The target is integration host factor subunit alpha: MAELQTLTRADLCEAVLEEVGLSRQECSSLVERTLELIVESLEQGQTVKLSGFGVFQVREKSARMGRNPKTGEPAAINPRRVISFRASQIMKSRVHGATNGA

The starting design is a 91-residue minibinder: PTPEQREKLERLARALLGMILRKIHEEAKRRGIKSHEVIEDMAEQGLAAIIALFVTMAKELYGASPEEALEIASKAMDEQLPKFAEALRAD

In silico complex, binder last:
């Protein structure tokens, strides 16, 4: 999603440093550890449920044959994991309600 | 978490949620996305992602339960969403 591409580890570290007051090394280690824990949960096929907000889940796409769009030759598409988020109706209502009711 | 630690988590949640919403608004402007519905969907995804990070950080920092962390995130969302909505209208 676009938000993942626009948010950097440096942005996260800066927020932790400013608000929590850890050393730069501690902030960097915290951010790295946090990302590892989330990725590990998702890679193991576990869902990450955020009560009142929604659910993250990982789906594993099977290997299949595709085509090179430039040459048209068959090319294997390696198995990969896709992260999806299903927002709860409560989450949807809060976000859309805030913008509509304003 | 102690009262002091909870206050730090509250500040962190506000900072993270504000940051992701600001970046989503900037990204929408950069791409020429004008539909509020599309921008709101982007916000849903971004907020969910940053809240997951916050919940994990809260546990790692101070051992906060998921329930307490989500309560803090929910309060931060109440504070940050009106600012996001105002910014969208100003465009």
């Amino acid at each position: 999603m676009a938000e993942l591409q626009t948010l950097t580890r440096a942005d996260l570290c800066e927020a932790v440093l400013e608000e929590v007051g850890l050393s730069r090394q501690e902030c960097s280690s915290l951010v790295e550890r946090t990302l590892e824990l989330i990725v590990e949960s998702l890679e193991q096929g576990q869902t990450v449920k955020l009560s009142g907000f929604g659910v993250f889940q990982v789906r594993e796409k099977s290997a299949r044959m595709g085509r090179n769009p430039k040459t048209g030759e068959p090319a294997a598409i390696n198995p990969r994991r896709v992260i999806s988020f299903r927002a709860s109706q409560i989450m949807k209502s809060r976000v859309h309600g805030a913008t509509n009711g304003a | 978490p102690t009262p002091e630690q909870r206050e730090k988590l509250e500040r962190l949640a506000r900072a993270l949620l504000g940051m992701i919403l600001r970046k989503i608004h900037e990204e929408a402007k950069r791409r020429g996305i004008k539909s509020h519905e599309v921008i709101e969907d982007m916000a849903e995804q971004g907020l969910a992602a940053i809240i997951a990070l916050f919940v994990t950080m809260a546990k790692e920092l101070y051992g906060a339960s998921p329930e307490e962390a989500l309560e803090i995130a929910s309060k931060a969302m109440d504070e940050q969403l009106p600012k996001f909505a105002e910014a969208l209208r100003a465009d």

The site is mostly helical. Binder helix 1 lies along the target's N-terminal region, from Glu3 to Glu19. Helix 2 crosses a largely nonpolar surface that includes target Ile38 and the strand residues Leu50, Phe56 and Phe85. Helices 2 and 3 both meet the target's C-terminal helix, from Met91 to Thr99.

Every structure and outcome here is computed, and none is measured in an assay. Each round makes a swap in the binder and compares the result with the running best, initially the starting design.

How does p.Ser74Tyr affect binding?

Predicted binding is impaired, and the swap is dropped. Ser74, on binder helix 3, hydrogen-bonds to target Arg94. The tyrosine variant has no reliable modelled placement, so its contacts are unknown, but a large ring may not fit where the small serine meets the arginine.

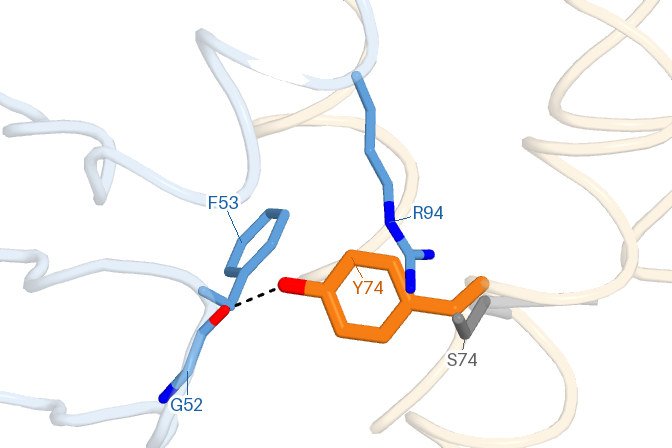
Close-up of p.Ser74Tyr, with the old side chain gray, the new one orange, and target Gly52, Phe53 and Arg94 blue. The close-ups each come from a single predicted structure, whose polar contacts are dashed; the description keeps to bonds found in a majority of the models.

What would you expect from p.Glu44His?

Expect roughly unchanged binding, so the starting design stays. On binder helix 2, Glu44 rests against target Lys92 and Val95, forming a salt bridge to Lys92 and a hydrogen bond to His96. Histidine loses those polar links and touches target Ala87 and Val95, which suggests that the links are replaceable.

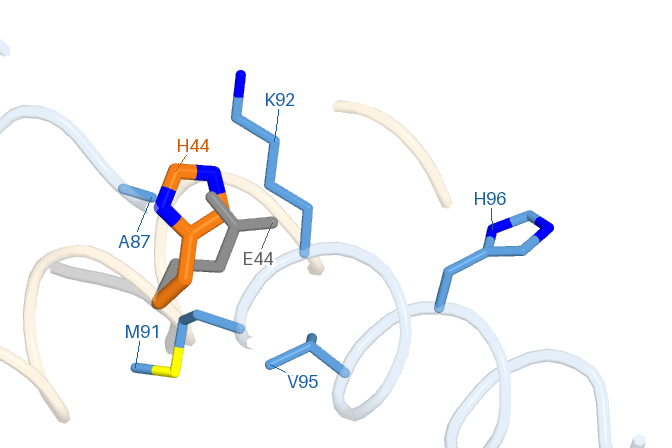
The swap p.Glu44His beside target Ala87, Lys92, Val95 and His96.

Does p.Met57Phe make the binder stickier?

No, it is predicted to be less sticky, and methionine stays. Met57, on binder helix 2, fits against target Val16 and Thr34. With phenylalanine the complex becomes uncertain, perhaps because a rigid ring cannot follow a space that suits a flexible chain.

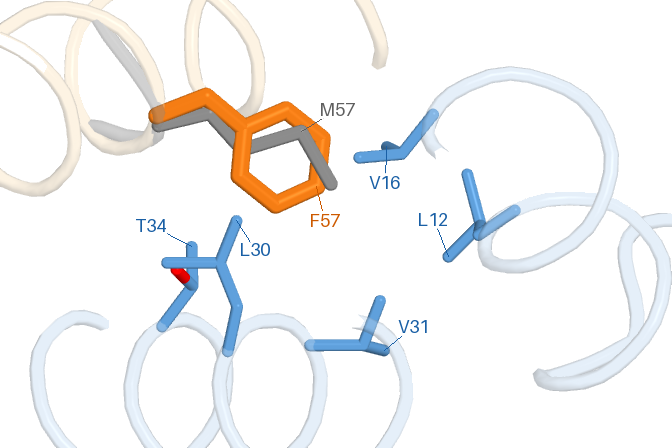
The swap p.Met57Phe among target Leu12, Val16, Leu30, Val31 and Thr34.

If only improvements are worth keeping, does p.Asp78Gly qualify?

It doesn't; predicted binding goes down. Asp78, on binder helix 3, forms a salt bridge with target Arg94, and the glycine variant cannot be placed with confidence. Glycine removes the charge and tends to loosen helices, and either effect could contribute.

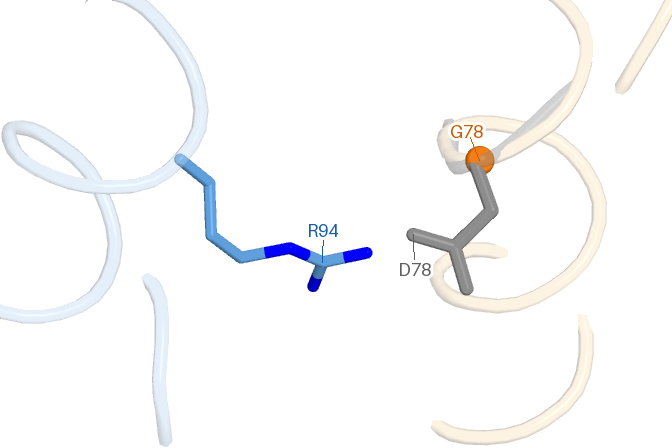
The p.Asp78Gly variant laid onto the earlier design's pose, with target Arg94.

Is p.Leu12Met likely to improve, impair or maintain binding?

It likely impairs binding, by the prediction, so leucine remains. Binder Leu12, on helix 1, sits against target Ala15, Val16 and Glu19. Methionine is also nonpolar, yet gives no dependable arrangement of the complex. The branched shape of leucine may matter here.

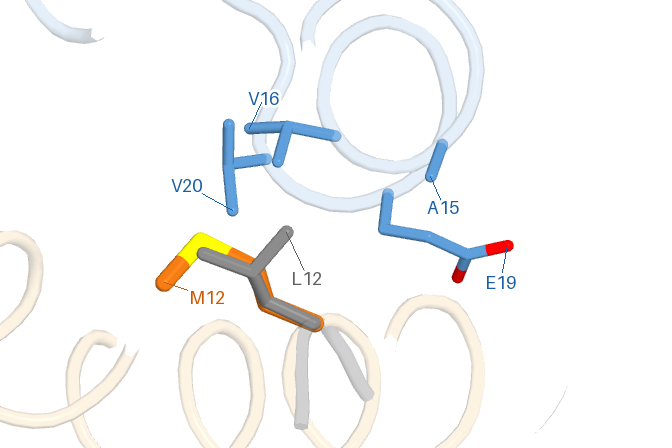
The swap p.Leu12Met facing target Ala15, Val16, Glu19 and Val20.

Does p.Ala43Thr affect how the binder holds the target?

It doesn't appear to change predicted binding, and it is not kept. Ala43, on binder helix 2, only grazes target Val95, whereas threonine settles against it. Elsewhere, binder His36 gains contact with target Asn100 while binder Glu60 loses target Leu37, among other shifts that may cancel out.

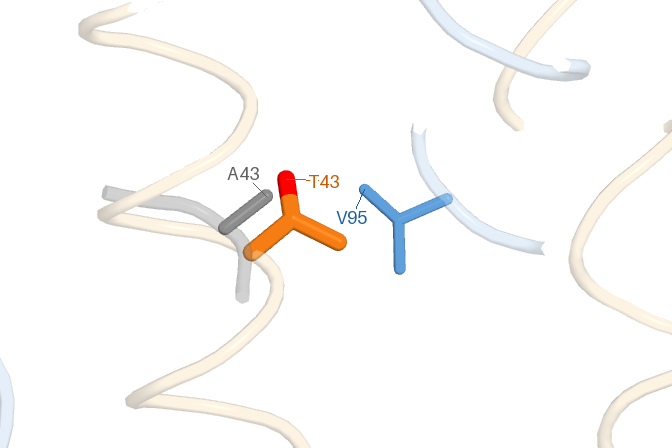
The swap p.Ala43Thr next to target Val95.

What is the binding outcome of p.Ala85Leu?

Computed binding is essentially unchanged, and alanine stays. Ala85, on binder helix 3, lies against target Thr99. The larger leucine only brushes target Val95 and Thr99, so its added bulk seems to find little to fill at this edge of the site.

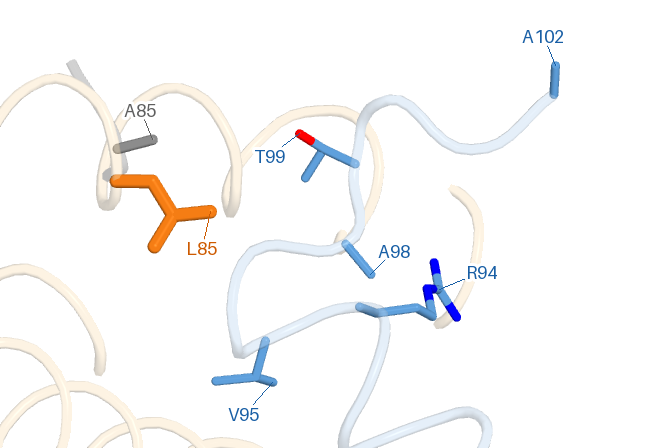
The swap p.Ala85Leu near target Val95, Ala98 and Thr99.

What should happen if the binder carries p.Thr56Val?

Expect about the same binding, leaving the running best as it is. At this position on binder helix 2, both side chains touch target Thr34, Leu37 and Ile38. Valine has nearly the shape of threonine, with a methyl in place of the hydroxyl, so shape may count for more than polarity here.

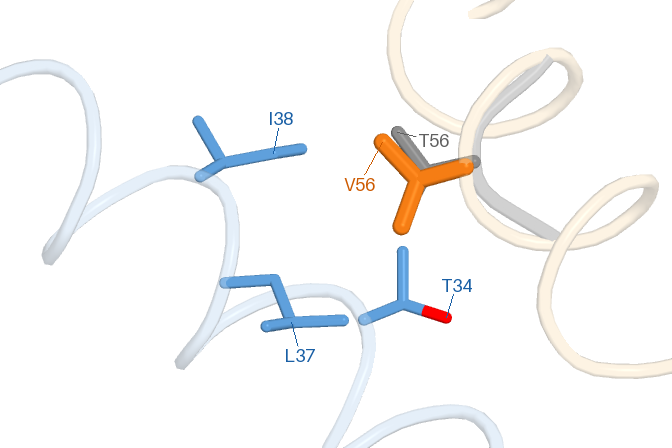
The swap p.Thr56Val against target Thr34, Leu37 and Ile38.

Is the binder any stickier with p.Glu44Ala?

No, it is modelled as less sticky, and the swap is set aside. Alanine cannot make the glutamate's polar links to target Lys92 and His96, and no trustworthy placement emerges. Since histidine gives up the same links at no clear cost, the likelier problem is that alanine offers too little packing in return.

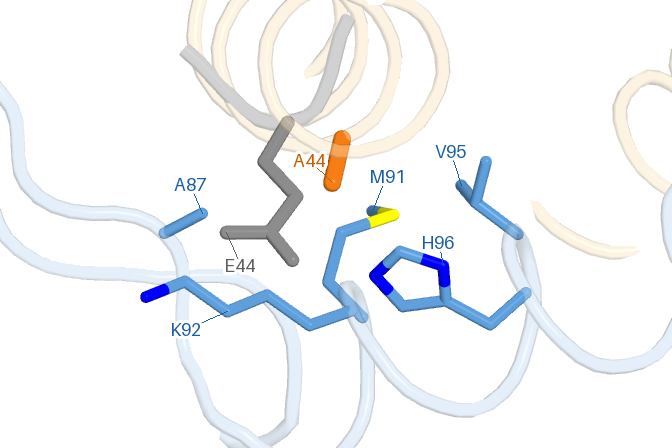
The swap p.Glu44Ala with target Met91, Lys92, Val95 and His96.

On a budget that covers only better binders, does p.Glu44Ile qualify?

It qualifies; predicted binding goes up, and this variant becomes the running best. Isoleucine gives up the salt bridge and hydrogen bond but still touches target Lys92 and Val95, and it adds Phe85 and Met91. Taken with histidine and alanine, this suggests that filling the nonpolar patch is worth more than pairing charges beside it.

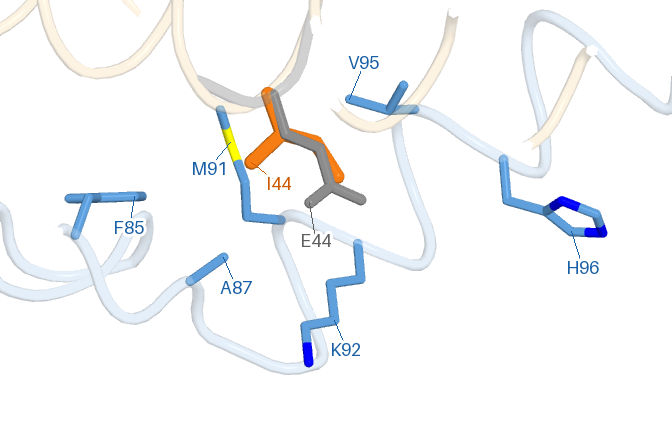
The swap p.Glu44Ile among target Phe85, Met91, Lys92 and Val95.

What is the estimate for p.Ser74Leu: better, worse or the same?

Predicted binding is far worse than for the running best, so serine stays. Leucine has no hydroxyl to offer target Arg94, and the binder's position becomes uncertain, as it does with tyrosine. Both results point to a need for a small polar residue here.

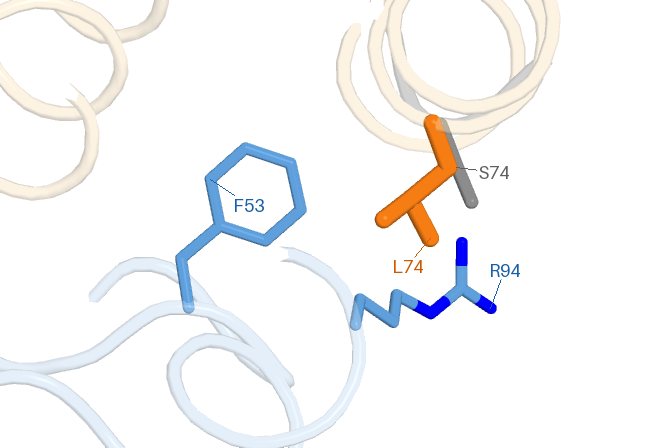
The swap p.Ser74Leu beside target Phe53 and Arg94.

Does p.Glu40Asp make a difference to binding?

It seems to: computed binding improves, and Asp40 joins Ile44 in the running best. On binder helix 2, the shorter acid keeps the hydrogen bonds to target His96 and Thr99 and the packing against Val95 and His96, though it no longer leans on Thr99. No added contact explains the gain, but a less flexible side chain may hold the same bonds more easily.

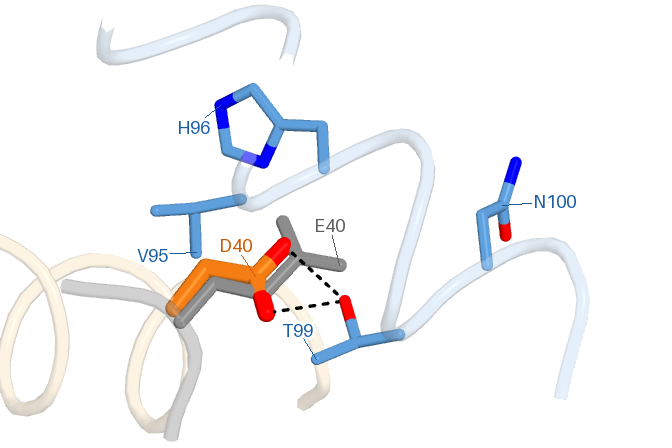
The swap p.Glu40Asp with target Val95, His96, Thr99 and Asn100.

How would you characterise binding after p.Met19Tyr?

It is predicted to be impaired, and the swap is dropped. Met19, on binder helix 1, touches target Leu7 and Asp11. Tyrosine keeps both, reaches target Leu12 and hydrogen-bonds to Asp11, while binder Leu12 loses target Ala15. These contacts do not readily explain the decline.

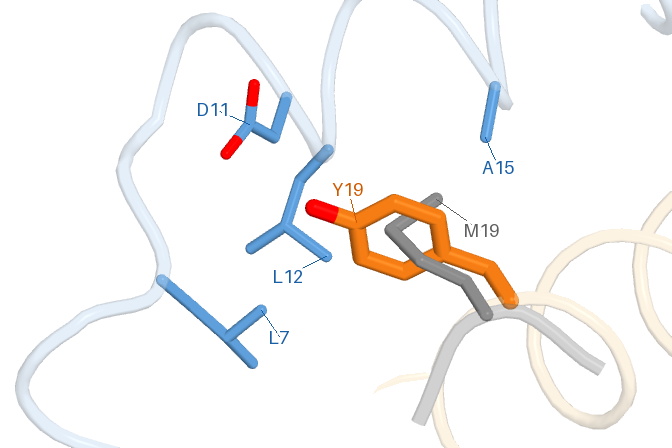
The swap p.Met19Tyr near target Leu7, Asp11, Leu12 and Ala15.

What would you expect if p.Ala52Leu were applied?

Expect stronger binding, probably, and the swap is carried forward. In the running best, Ala52 on binder helix 2 touches only target Leu50. Leucine also reaches target Ile38 and Phe56, plausibly filling a nonpolar hollow between helix and strands, although neighbouring binder Leu53 loses target Thr34 and Leu35.

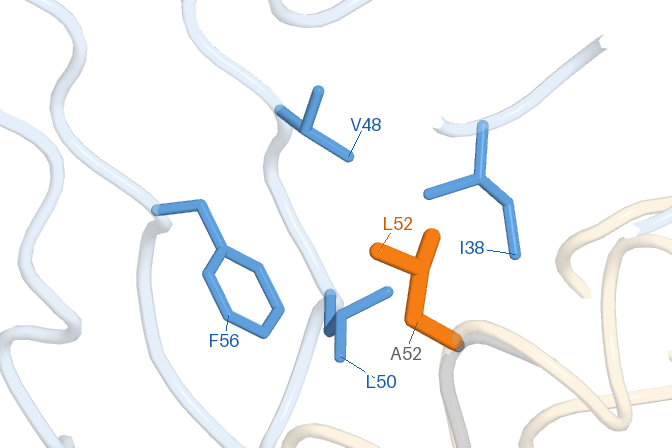
The swap p.Ala52Leu among target Ile38, Val48, Leu50 and Phe56.

Does p.Arg11Glu help the binder stick?

No, the variant is predicted to be less sticky, so arginine stays. Arg11, on binder helix 1, forms a salt bridge with target Glu19 and hydrogen-bonds to its backbone. Glutamate still touches Glu19 but loses both links and brings two negative charges together, probably turning attraction into repulsion.

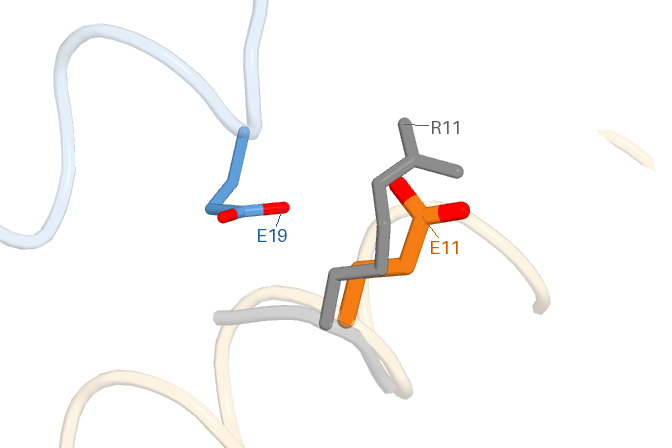
The swap p.Arg11Glu opposite target Glu19.

If a swap must improve binding to earn a place, does p.Leu70Trp earn one?

It doesn't; predicted binding falls sharply. Leu70, on binder helix 3, nestles against target Leu50, Ser51 and Phe53. Tryptophan touches target Leu50, Gly52 and Phe53 and hydrogen-bonds to the Ser51 backbone. However, binder Leu52 loses target Leu50 and binder Met77 loses target Phe53, suggesting that the large ring disturbs the surrounding packing.

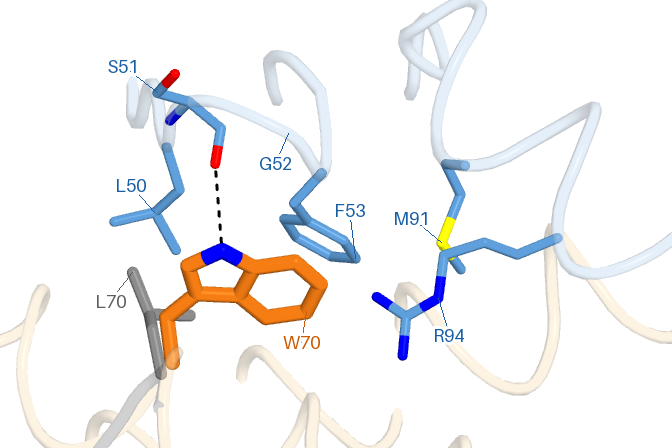
The swap p.Leu70Trp against target Leu50, Ser51, Gly52 and Phe53.

Would p.Leu47Phe improve, impair or maintain binding?

It likely impairs binding, as computed, and is not kept. Leu47, on binder helix 2, rests on target Met91, and phenylalanine keeps that contact while adding Val95. The contacts leave the loss unexplained, though a flat ring may fit this spot less comfortably.

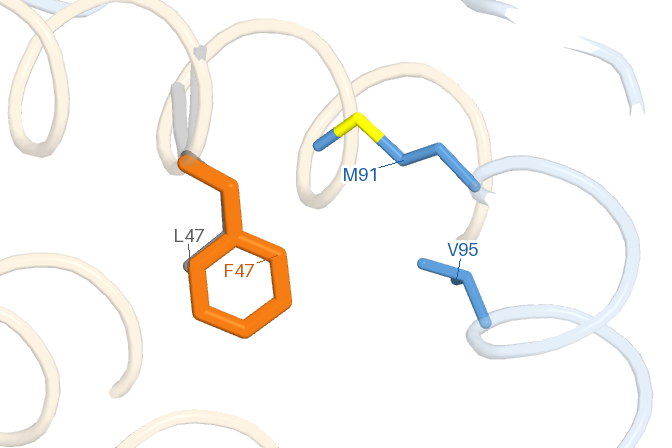
The swap p.Leu47Phe beside target Met91 and Val95.

Does p.Lys23Ile have any effect on binding?

It doesn't appear to in the prediction, so lysine remains. Lys23, on binder helix 1, touches target Leu7 and forms a salt bridge with Asp11. Isoleucine keeps only the Leu7 contact. The bridge may contribute little, or a new contact between binder Arg30 and target Leu4 may offset its loss.

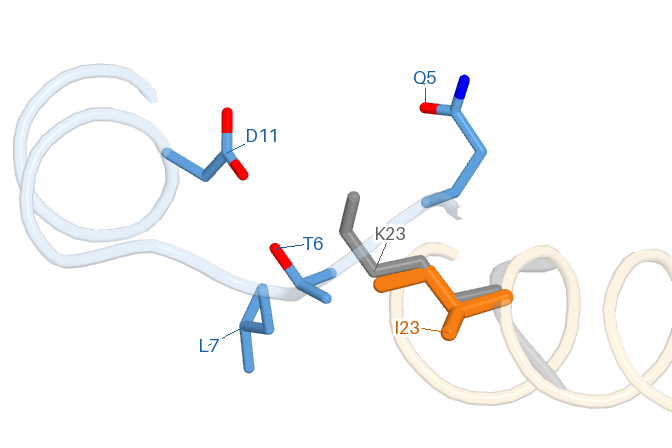
The swap p.Lys23Ile near target Gln5, Thr6, Leu7 and Asp11.

What does p.Ile50Thr do to binding?

Predicted binding improves, and the variant becomes the running best. Ile50, on binder helix 2, only skims target Leu4, Leu7 and Leu12, and threonine just grazes Leu7. The new contacts arise on helix 1, where binder Leu16 meets target Leu7 and binder Ile20 meets target Gln5 and Thr6. The benefit may be indirect, with the smaller residue letting the target's N-terminal loop settle closer.

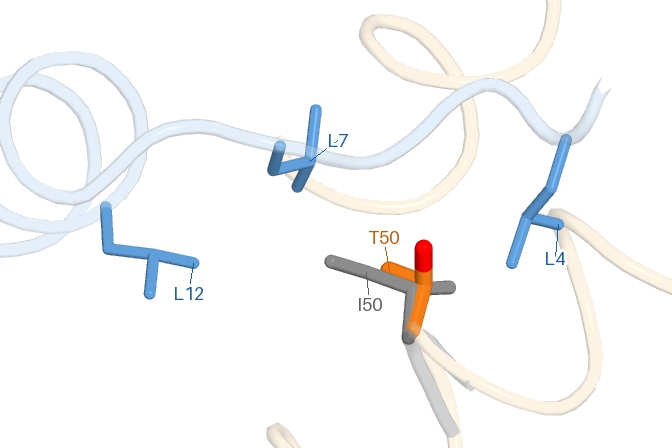
The swap p.Ile50Thr with target Leu4, Leu7 and Leu12.

The best design overall carries p.Glu40Asp/p.Glu44Ile/p.Ile50Thr/p.Ala52Leu. Its interface is modelled with confidence, and it is predicted to bind far better than the start.

Its sequence is: PTPEQREKLERLARALLGMILRKIHEEAKRRGIKSHEVIDDMAIQGLAATILLFVTMAKELYGASPEEALEIASKAMDEQLPKFAEALRAD

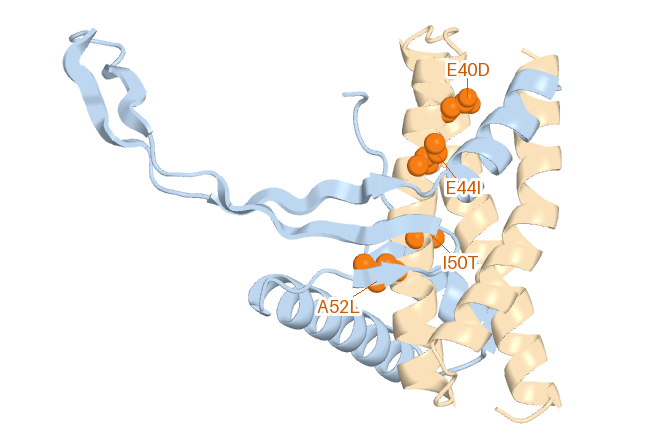
The whole final complex, with the target pale blue, the binder pale orange and the side chains that differ from the start as orange spheres.

What, then, does this target want from a binder?

The predictions favor a closely fitted nonpolar core. On binder helix 2, that means isoleucine at 44 against target Phe85, Met91 and Val95, and leucine at 52 against target Ile38, Leu50 and Phe56. They also favor keeping binder Leu12, Met19, Leu47, Met57 and Leu70, each of which fares better than the one replacement tried.

Around that core, they favor particular polar partners: binder Ser74 and Asp78 for target Arg94, a short acid at binder 40 for target His96 and Thr99, and arginine at binder 11 for target Glu19. Threonine is preferred to isoleucine at binder 50, near the target's N-terminal loop. Binder positions 23, 43, 56 and 85 tolerate the swaps tried without clear benefit.

The predictions argue against the aromatic replacements at binder 19, 47, 57 and especially 70, and against bulk at 74, alanine at 44, glycine at 78 and a negative charge facing target Glu19. A larger side chain seems to help only where the target leaves room for it, and added contacts alone do not ensure better predicted binding.